# Fitting a minibinder to a DUF4440 protein, swap by swap

How do you cover a greasy surface that has polar groups scattered through it? This site on a DUF4440 domain-containing protein from Actinomycetes mixes methionine, valine, leucine and phenylalanine with amides and charged side chains. A binder has to shield the hydrophobic parts from water while leaving the polar ones either solvated or paired.

Target sequence: MTGASAPPVVEYSPPTEEDLAAIRQIVADTESAYNTNDAELMTKHFARNATVVNAMGVTLSGVDAIVEATRQGLAGFLRDEHVRYDLLDVLFVRPDVALAYKGARATDAEGNLLDAEHVMKVLYVVVKEDGRWWTVARHHTLVR

The starting design, a helical minibinder of 67 residues: SREEARRRFARLFPRMSPELQRLALEAISARGDGEADRLIQQFYYAAFFSDESILARALERSIREAS

The two are predicted to dock like this:
């Protein structure tokens, strides 16, 4: 009887500046941590049950496993590598749940871009708990 | 252990591009067994946070630095 309704726009009220700043800081901390090999800073915002899926489709589950992998990666292979991250968009699907979209490029040690375009796009799923935003999922897609 | 390093390599290798596969094998072959195991572990952890261009550059560096 009733026709199918059109797909909704899922978007909650304009976020507070504090909420946007916190989400921007999560991405900024990830960039700074990569560039200074700071595993504590890199993993500061993960929820205990968070997951990371890398561009090869391999999943790492739980904050302890994420911390271990981060410490080893930053101290080893990545010690001389640098990135620039750009927060491309943030979509609040609930007042306390957001999707953040990050683009990534490699740089040299002085911050000069080595890639003209983003070569990785990353989805963060972030959730606010007791006044603080936590990353519960991070998913990587190579841009070919 | 070598067993753990082998499992990690086997998990990642099929998912690499052909170019990255060649670099990884070259970097491993440039080393003795203990150093190769450490390299594989380092690569495994780095692969969770970096695109293939960064990994390739790091492997090229590792090939140049092989002792």
């Amino acid at each position: 009887m009733t026709g199918a309704s059109a797909p909704p726009v899922v978007e909650y009220s304009p976020p507070t500046e504090e909420d946007l700043a916190a989400i921007r800081q999560i991405v900024a901390d990830t960039e700074s941590a990569y560039n200074t090999n700071d595993a504590e800073l890199m993993t500061k915002h993960f929820a205990r049950n968070a997951t990371v899926v890398n561009a090869m489709g391999v999943t790492l589950s739980g904050v302890d496993a994420i911390v271990e992998a981060t410490r080893q990666g930053l101290a080893g292979f990545l010690r001389d590598e640098h990135v620039r991250y750009d927060l491309l968009d943030v979509l609040f699907v609930r007042p306390d749940v957001a999707l953040a979209y990050k683009g990534a490029r490699a740089t040299d040690a002085e911050g000069n871009l080595l890639d003209a375009e983003h070569v990785m796009k990353v989805l963060y799923v972030v959730v606010k708990e007791d006044g603080r935003w936590w990353t519960v999922a991070r998913h990587h897609t190579l841009v070919r | 252990s070598r067993e753990e390093a082998r499992r990690r390599f086997a998990r990642l290798f099929p998912r690499m591009s052909p170019e990255l596969q060649r670099l990884a094998l070259e970097a491993i072959s440039a080393r003795g067994d203990g150093e190769a195991d450490r390299l594989i572990q380092q690569f495994y952890y780095a692969a969770f946070f970096s695109d293939e261009s960064i990994l390739a550059r790091a492997l090229e560096r590792s090939i140049r630095e092989a002792s």

Every structure and binding outcome here came from prediction, and none was measured. A script chose the swaps and applied them to the best design so far, called the baseline.

## A46L/F48D

Taken together, A46L and F48D appeared to disfavor binding in the prediction. Both sat in the binder's third helix, where A46 had rested against target F77 and L78, and F48 against target N54, V58 and L60. The mutant could not be placed reliably on the target. Leucine may have crowded a tight spot, or aspartate may have brought charge into a largely nonpolar one, but the effects could not be separated. The starting design remained the baseline.

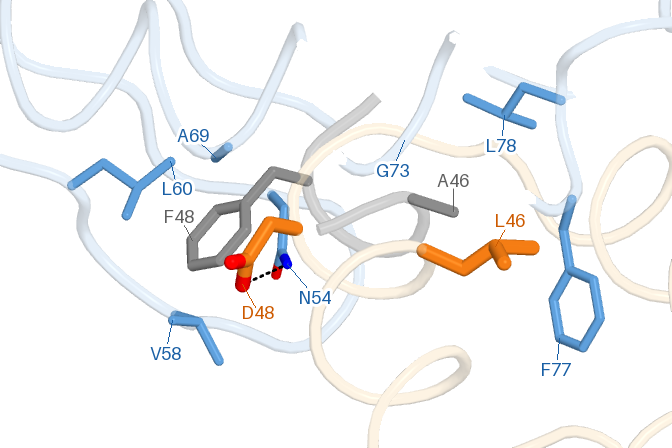
A46L/F48D near target N54, V58, L60, F77 and L78, with old side chains in gray, new ones in orange and target residues in blue. Here and below, any dashes link polar atoms that lie close in one sampled model; the text follows the consensus of the predictions, so the two can differ.

## F49L

Applied to this binder, F49L was predicted to benefit binding. In the loop after the third helix, binder F49 had touched target A69, T70 and L78. Leucine kept L78 and shifted to target G73 and L74, while the backbone of binder A47 lost its hydrogen bond to target N54. A branched side chain may have fitted this hydrophobic patch better than a flat ring. F49L entered the baseline.

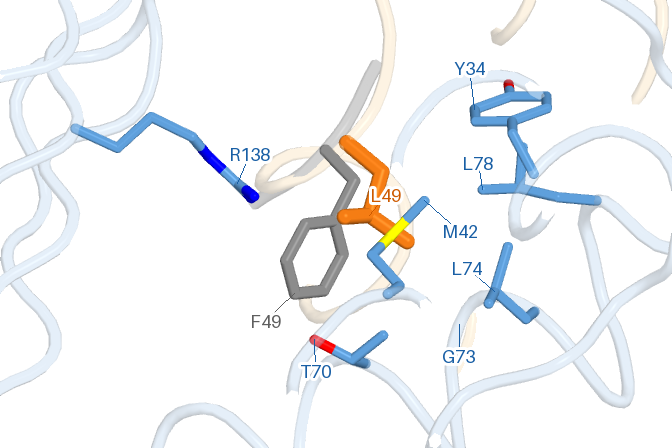
F49L among target residues including T70, G73, L74 and L78.

## L49K

Adding L49K was expected to make binding much weaker. Binder L49 had nestled against target G73, L74 and L78, and with lysine there, no dependable complex emerged. Phenylalanine and leucine had both been accommodated, so the likely problem was the cost of stripping water from a charged amine. Leucine stayed.

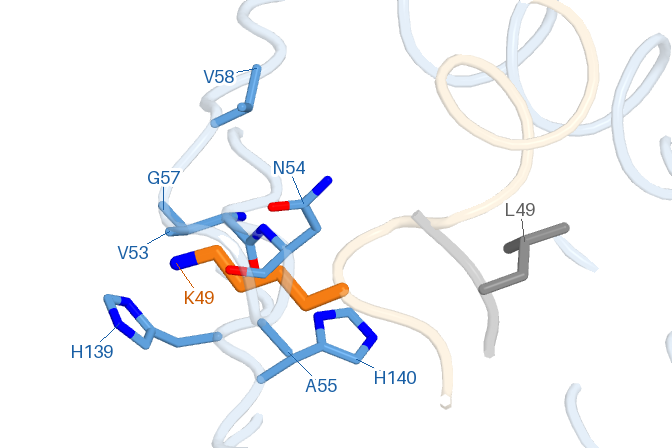
L49K, overlaid on the earlier design's pose, with target residues including N54, V58 and H140.

## A58P

On its own, A58P appeared to strongly disfavor binding in the model. Binder A58, in the fourth helix, had leaned on target F77, and the mutant had no well-defined binding position. Proline lacks the backbone NH that a helix uses for hydrogen bonding, so it may have distorted this segment. The swap was dropped.

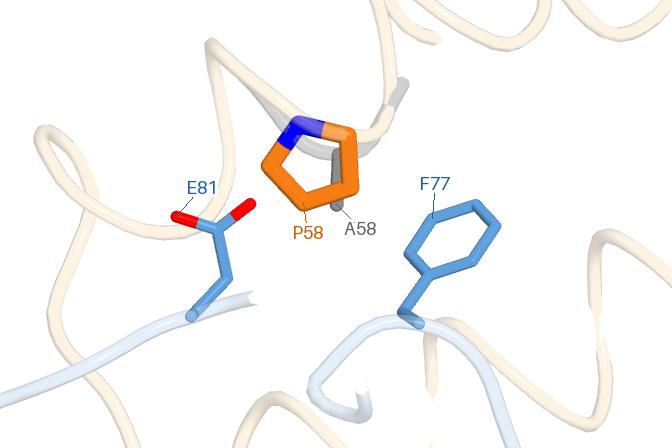
A58P beside target F77 and E81.

## L12F

In this binder, L12F was predicted to be detrimental to binding. L12, in the binder's first helix, had touched target M56, and phenylalanine reached both M56 and V58. Binder A47 also regained its backbone hydrogen bond to target N54, and binder L49 picked up target T70. These gains did not explain the result, a reminder that extra contacts need not improve a design. The baseline kept L12.

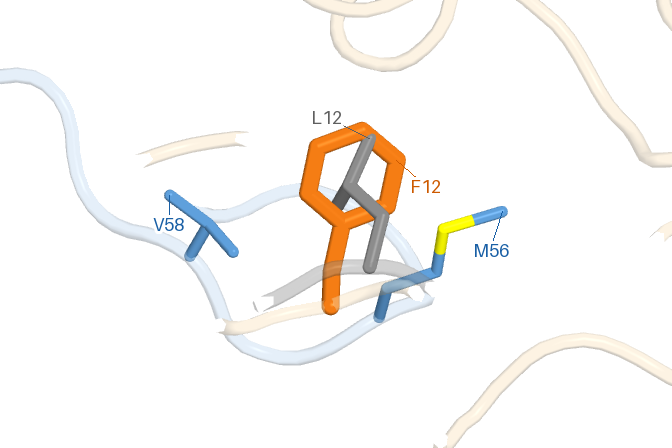
L12F next to target M56 and V58.

## D51W

Adding D51W was expected to make binding tighter. Binder D51, a loop residue, had touched target V119 while sitting near the like charge of target D115. Tryptophan spread across target V83, A104, R105, A106, V119, M120 and L142. It probably helped both by removing repulsion and by covering a broad, mostly nonpolar surface with its indole ring.

Elsewhere, the backbone bond from binder A47 to target N54 returned, and binder L49 and S50 gained contact with target T70 and L78, respectively. Binder E52 let go of target L142, and binder E65 lost a salt bridge to target R79. D51W joined F49L in the baseline.

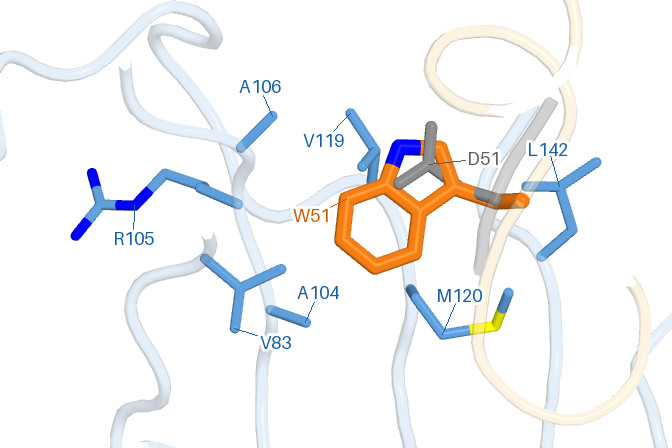
D51W with target V83, A104, R105, A106, V119, M120 and L142.

## Q42K/F43A

As a pair, Q42K and F43A appeared to weigh heavily against predicted binding. Both third-helix residues had pressed against target F77, and the mutant's placement became uncertain. Alanine removed an aromatic partner for that ring, while lysine put a charge beside it. Either could have been responsible, and neither was kept.

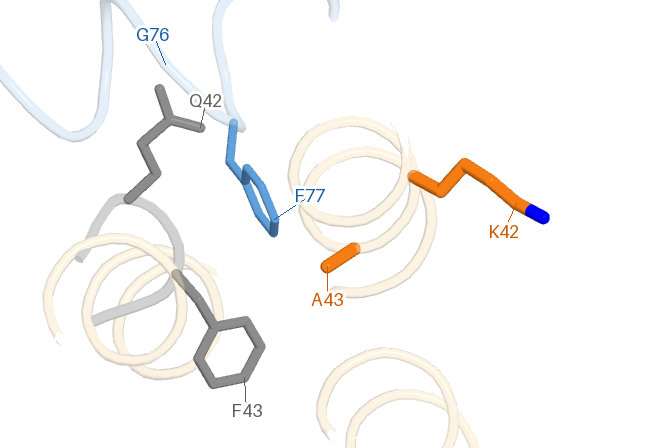
Q42K/F43A, overlaid on the earlier design's pose, near target G76 and F77.

## S53R/A58Q

Applied to the baseline, S53R/A58Q was predicted to hurt binding. In the fourth helix, binder S53 had only grazed target D115, whereas arginine formed a salt bridge with it. Binder Q58 kept alanine's contact with target F77 and added a hydrogen bond to target E81.

However, binder R61 lost its salt bridge to E81 and sat near the like charge of target R79, and binder I54 lost contact with target A106. The new polar pairings may not have repaid those losses. The baseline was unchanged.

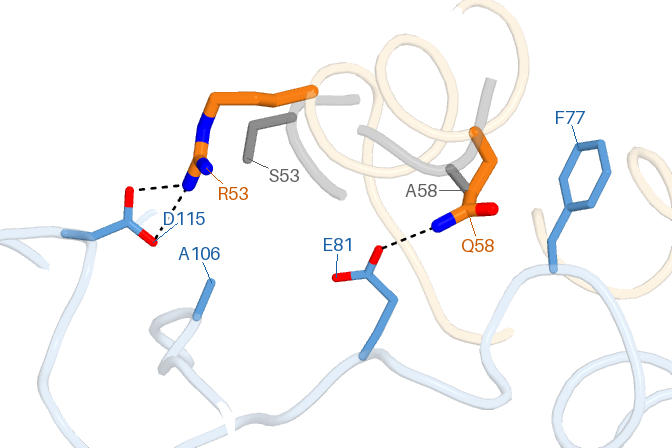
S53R/A58Q with target F77, E81, A106 and D115.

## A47S/A58Q

Adding A47S/A58Q was expected to tighten binding. In the third helix, binder A47 had hydrogen-bonded to target N54 through its backbone, and serine, which brings a hydroxyl in little extra space, also bonded to N54. Binder Q58 again touched target F77 and bonded to E81, and the same I54 and R61 contacts were lost.

This time, binder F43 reached target M56, and the backbones of binder F48 and L49 formed hydrogen bonds to target R138 and Y34, respectively. That suggested a better seating of the helix end and its loop, although this mutant alone could not assign the credit. Both swaps were carried forward.

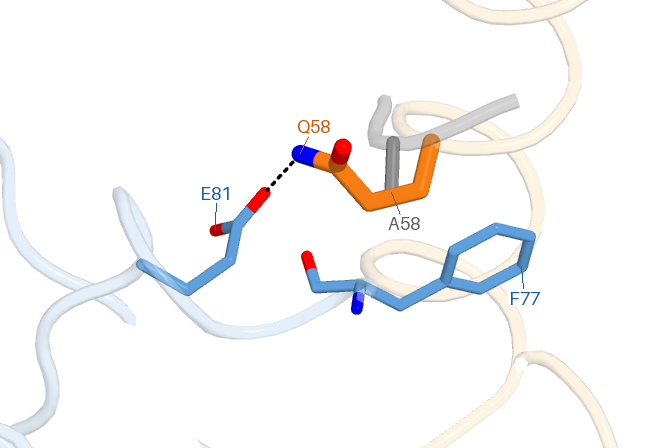
The A58Q swap beside target F77 and E81.

## Q42K/Y45N

Taken together, Q42K and Y45N appeared to sharply disfavor binding in the model. Along the third helix, binder Q42 had met target F77, and binder Y45 had lain against target A69 and Q72. No trustworthy arrangement was found for the mutant. Q42K had now appeared in two damaging pairs, but each also removed an aromatic ring, so its own effect remained unknown. The pair was discarded.

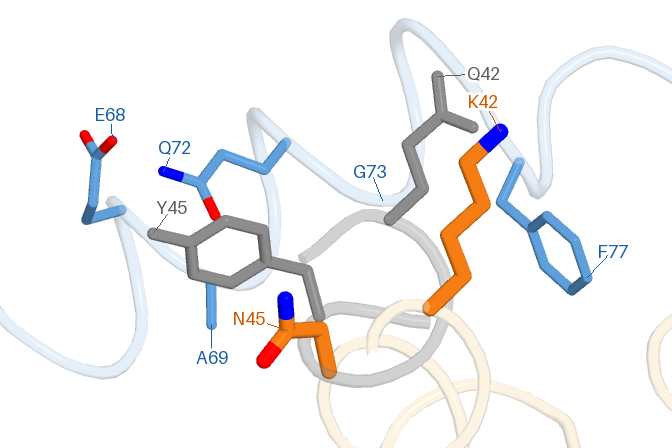
Q42K/Y45N near target residues including A69, Q72 and F77.

## I28M/I54T

In this binder, I28M/I54T was predicted to be highly detrimental to binding. Position 28, in the binder's second helix, made no consistent target contact before or after. Threonine at binder position 54, in the fourth helix, touched target E81 just as isoleucine had.

Binder F48 lost its backbone bond to target R138, and binder R61 lost both a salt bridge to target D80 and an unfavorable approach to target R79. Binder L49 gained target G73. These mixed changes did not readily account for so large a drop. Altered packing within the binder was one possibility, and neither swap was retained.

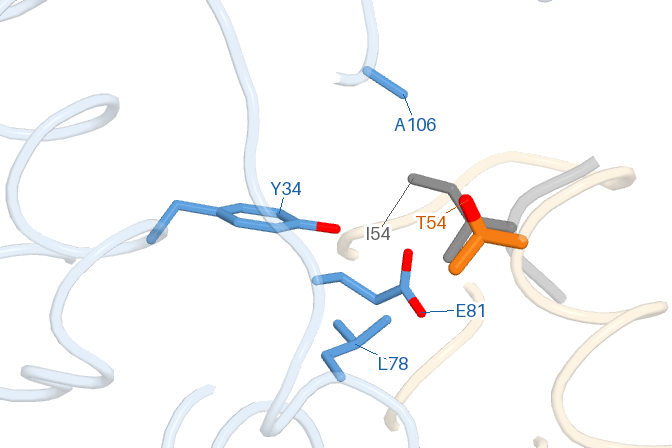
The I54T swap with target Y34, L78, E81 and A106.

## Y45N

Adding Y45N alone was expected to weaken binding greatly. Without the binder's tyrosine against target A69 and Q72, the complex could no longer be modelled with confidence. Asparagine was probably too short and polar to replace a ring lying along the target's helix. This swap was enough to produce a drop like that of Q42K/Y45N, though that did not show Q42K to be harmless. Y45 stayed.

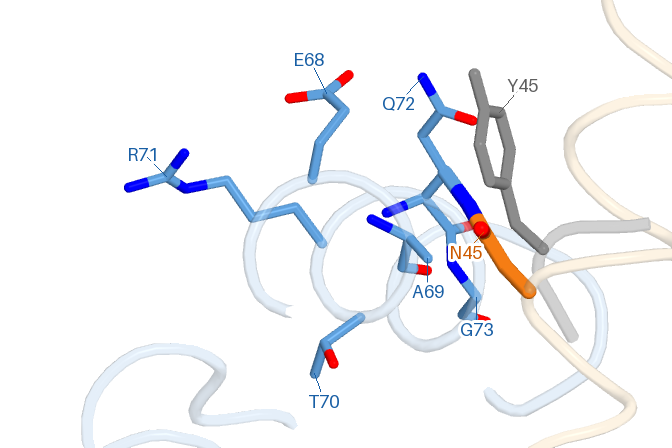
Y45N beside the target stretch from E68 to G73.

## R15H/F48Y

Together, R15H and F48Y appeared to strongly disfavor computed binding. Binder R15, in the first helix, had lain on target M56 and hydrogen-bonded to the backbone of M56 and G57. Binder F48 had covered target N54, V58 and L60, with its backbone bonded to target R138.

The mutant found no convincing position. Histidine lacks arginine's reach, and tyrosine's hydroxyl needs both room and a partner, so either swap could have done the damage. Both were left behind.

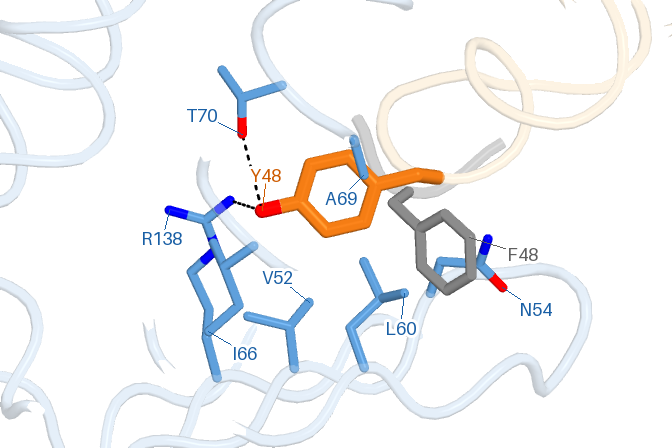
The F48Y swap among target residues including V52, N54, L60 and R138.

## S53R

Applied to this baseline, S53R was predicted to be about neutral for binding. Neither serine nor arginine held a lasting target contact from this fourth-helix position, so the earlier salt bridge to target D115 did not recur. Binder Y44 gained contact with target L60, while binder E52 lost the contact it had regained with target L142. S53 was retained.

This mutant differed from the earlier S53R/A58Q mutant only by A47S, yet it matched an improved baseline. That pointed to S47 as helpful, at least alongside R53 and Q58.

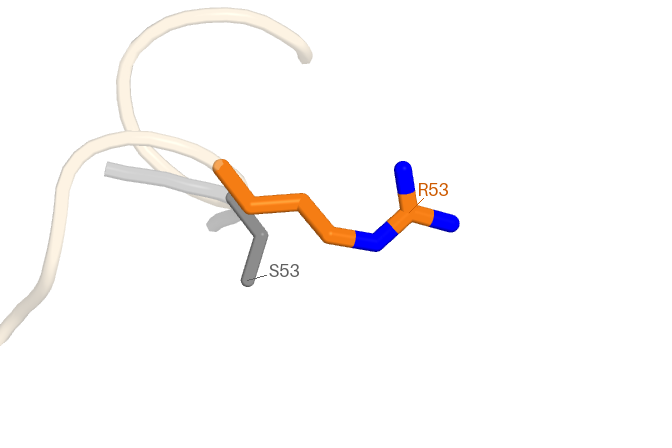
S53R, with no target residue close enough to be drawn.

## A46S/E52Y

Adding A46S/E52Y was expected to make binding far weaker. Binder A46 had been tucked against target F77 and L78, and binder E52, at the start of the fourth helix, had touched target L142. The mutant's bound position was unresolved. A hydroxyl may have been unwelcome in the first spot, or a bulky ring in the second. The baseline kept both original residues.

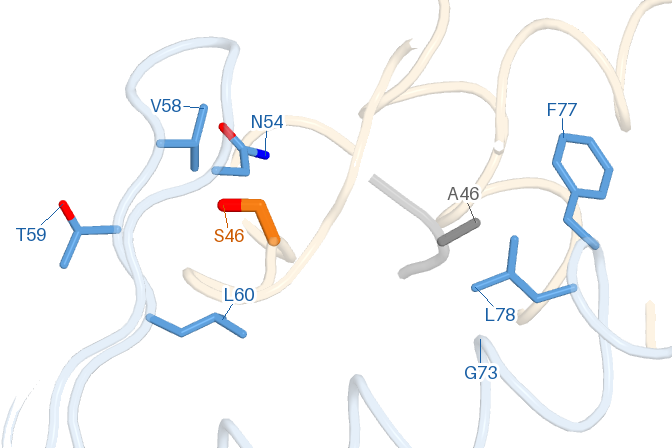
The A46S swap, overlaid on the earlier design's pose, with target residues including G73, F77 and L78.

## F43A

Taken on its own, F43A appeared to severely disfavor binding in the prediction. From the third helix, binder F43 had spanned target M56 and F77, and trimming it to a methyl group left no reliable complex. The ring probably tied those two target loops into one hydrophobic contact surface. Its loss may also have been enough to explain Q42K/F43A. F43 remained.

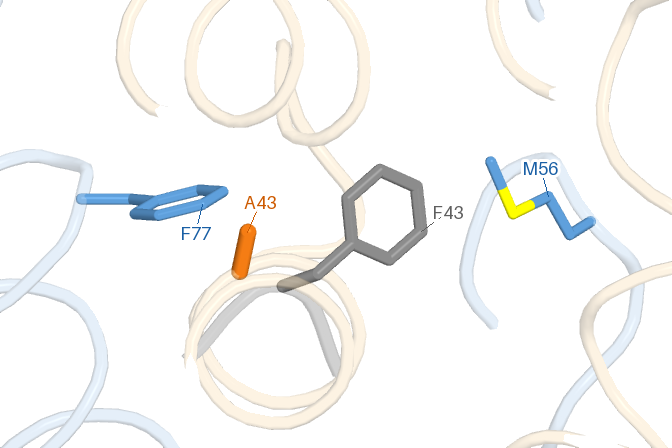
F43A, overlaid on the earlier design's pose, with target M56 and F77.

## R57L

Applied to this binder, R57L was predicted to be very detrimental to binding. Binder R57, in the fourth helix, had formed a salt bridge with target E81, and the leucine mutant could not be positioned with any certainty. Leucine offers neither the charge nor the reach of arginine, which suggested that this acidic part of the site needed a complementary partner. The swap was not kept.

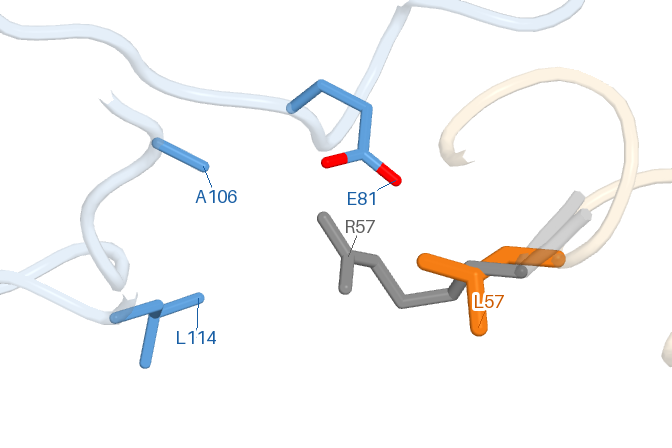
R57L near target E81, A106 and L114.

## The design with A47S/F49L/D51W/A58Q

The best design overall carried A47S/F49L/D51W/A58Q. It was predicted to bind far better than the starting design, and its interface was modelled with confidence.

Final sequence: SREEARRRFARLFPRMSPELQRLALEAISARGDGEADRLIQQFYYASFLSWESILARQLERSIREAS

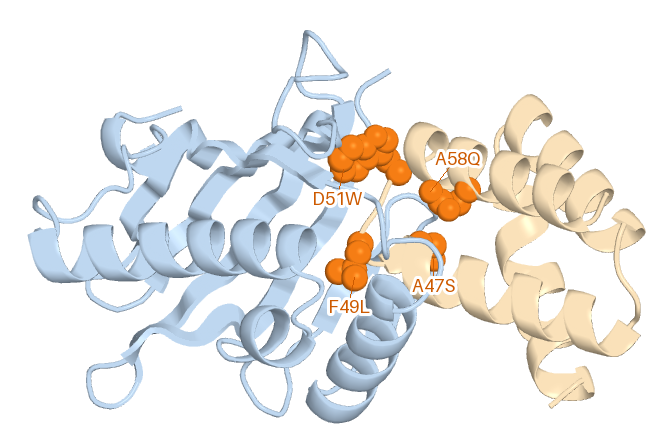
The whole final complex, with the target in pale blue, the binder in pale orange and the side chains changed by A47S/F49L/D51W/A58Q as orange spheres.

## What this target wants from a binder

The predictions favored a hydrophobic center built on the binder's third helix and the following loop. Single swaps supported an aromatic ring at binder position 43 for target M56 and F77, and another at 45 for target A69 and Q72. They favored leucine at binder position 49 against target L74 and L78, and tryptophan at 51 across the surface around target V119 and M120. The binder's small A46, aromatic F48 and backbone-bonding R15 also looked worth keeping, although they were changed only in pairs.

Around that center, the predictions favored matched polar groups: binder R57 paired with target E81, and the combination of binder S47 and Q58 hydrogen-bonded to target N54 and E81. They argued against shrinking the rings at binder positions 43 and 45, putting lysine at 49, leaving an acid at 51, removing the charge at 57 or introducing proline at 58. Extra reach from phenylalanine at binder position 12 or arginine at 53 brought no predicted gain.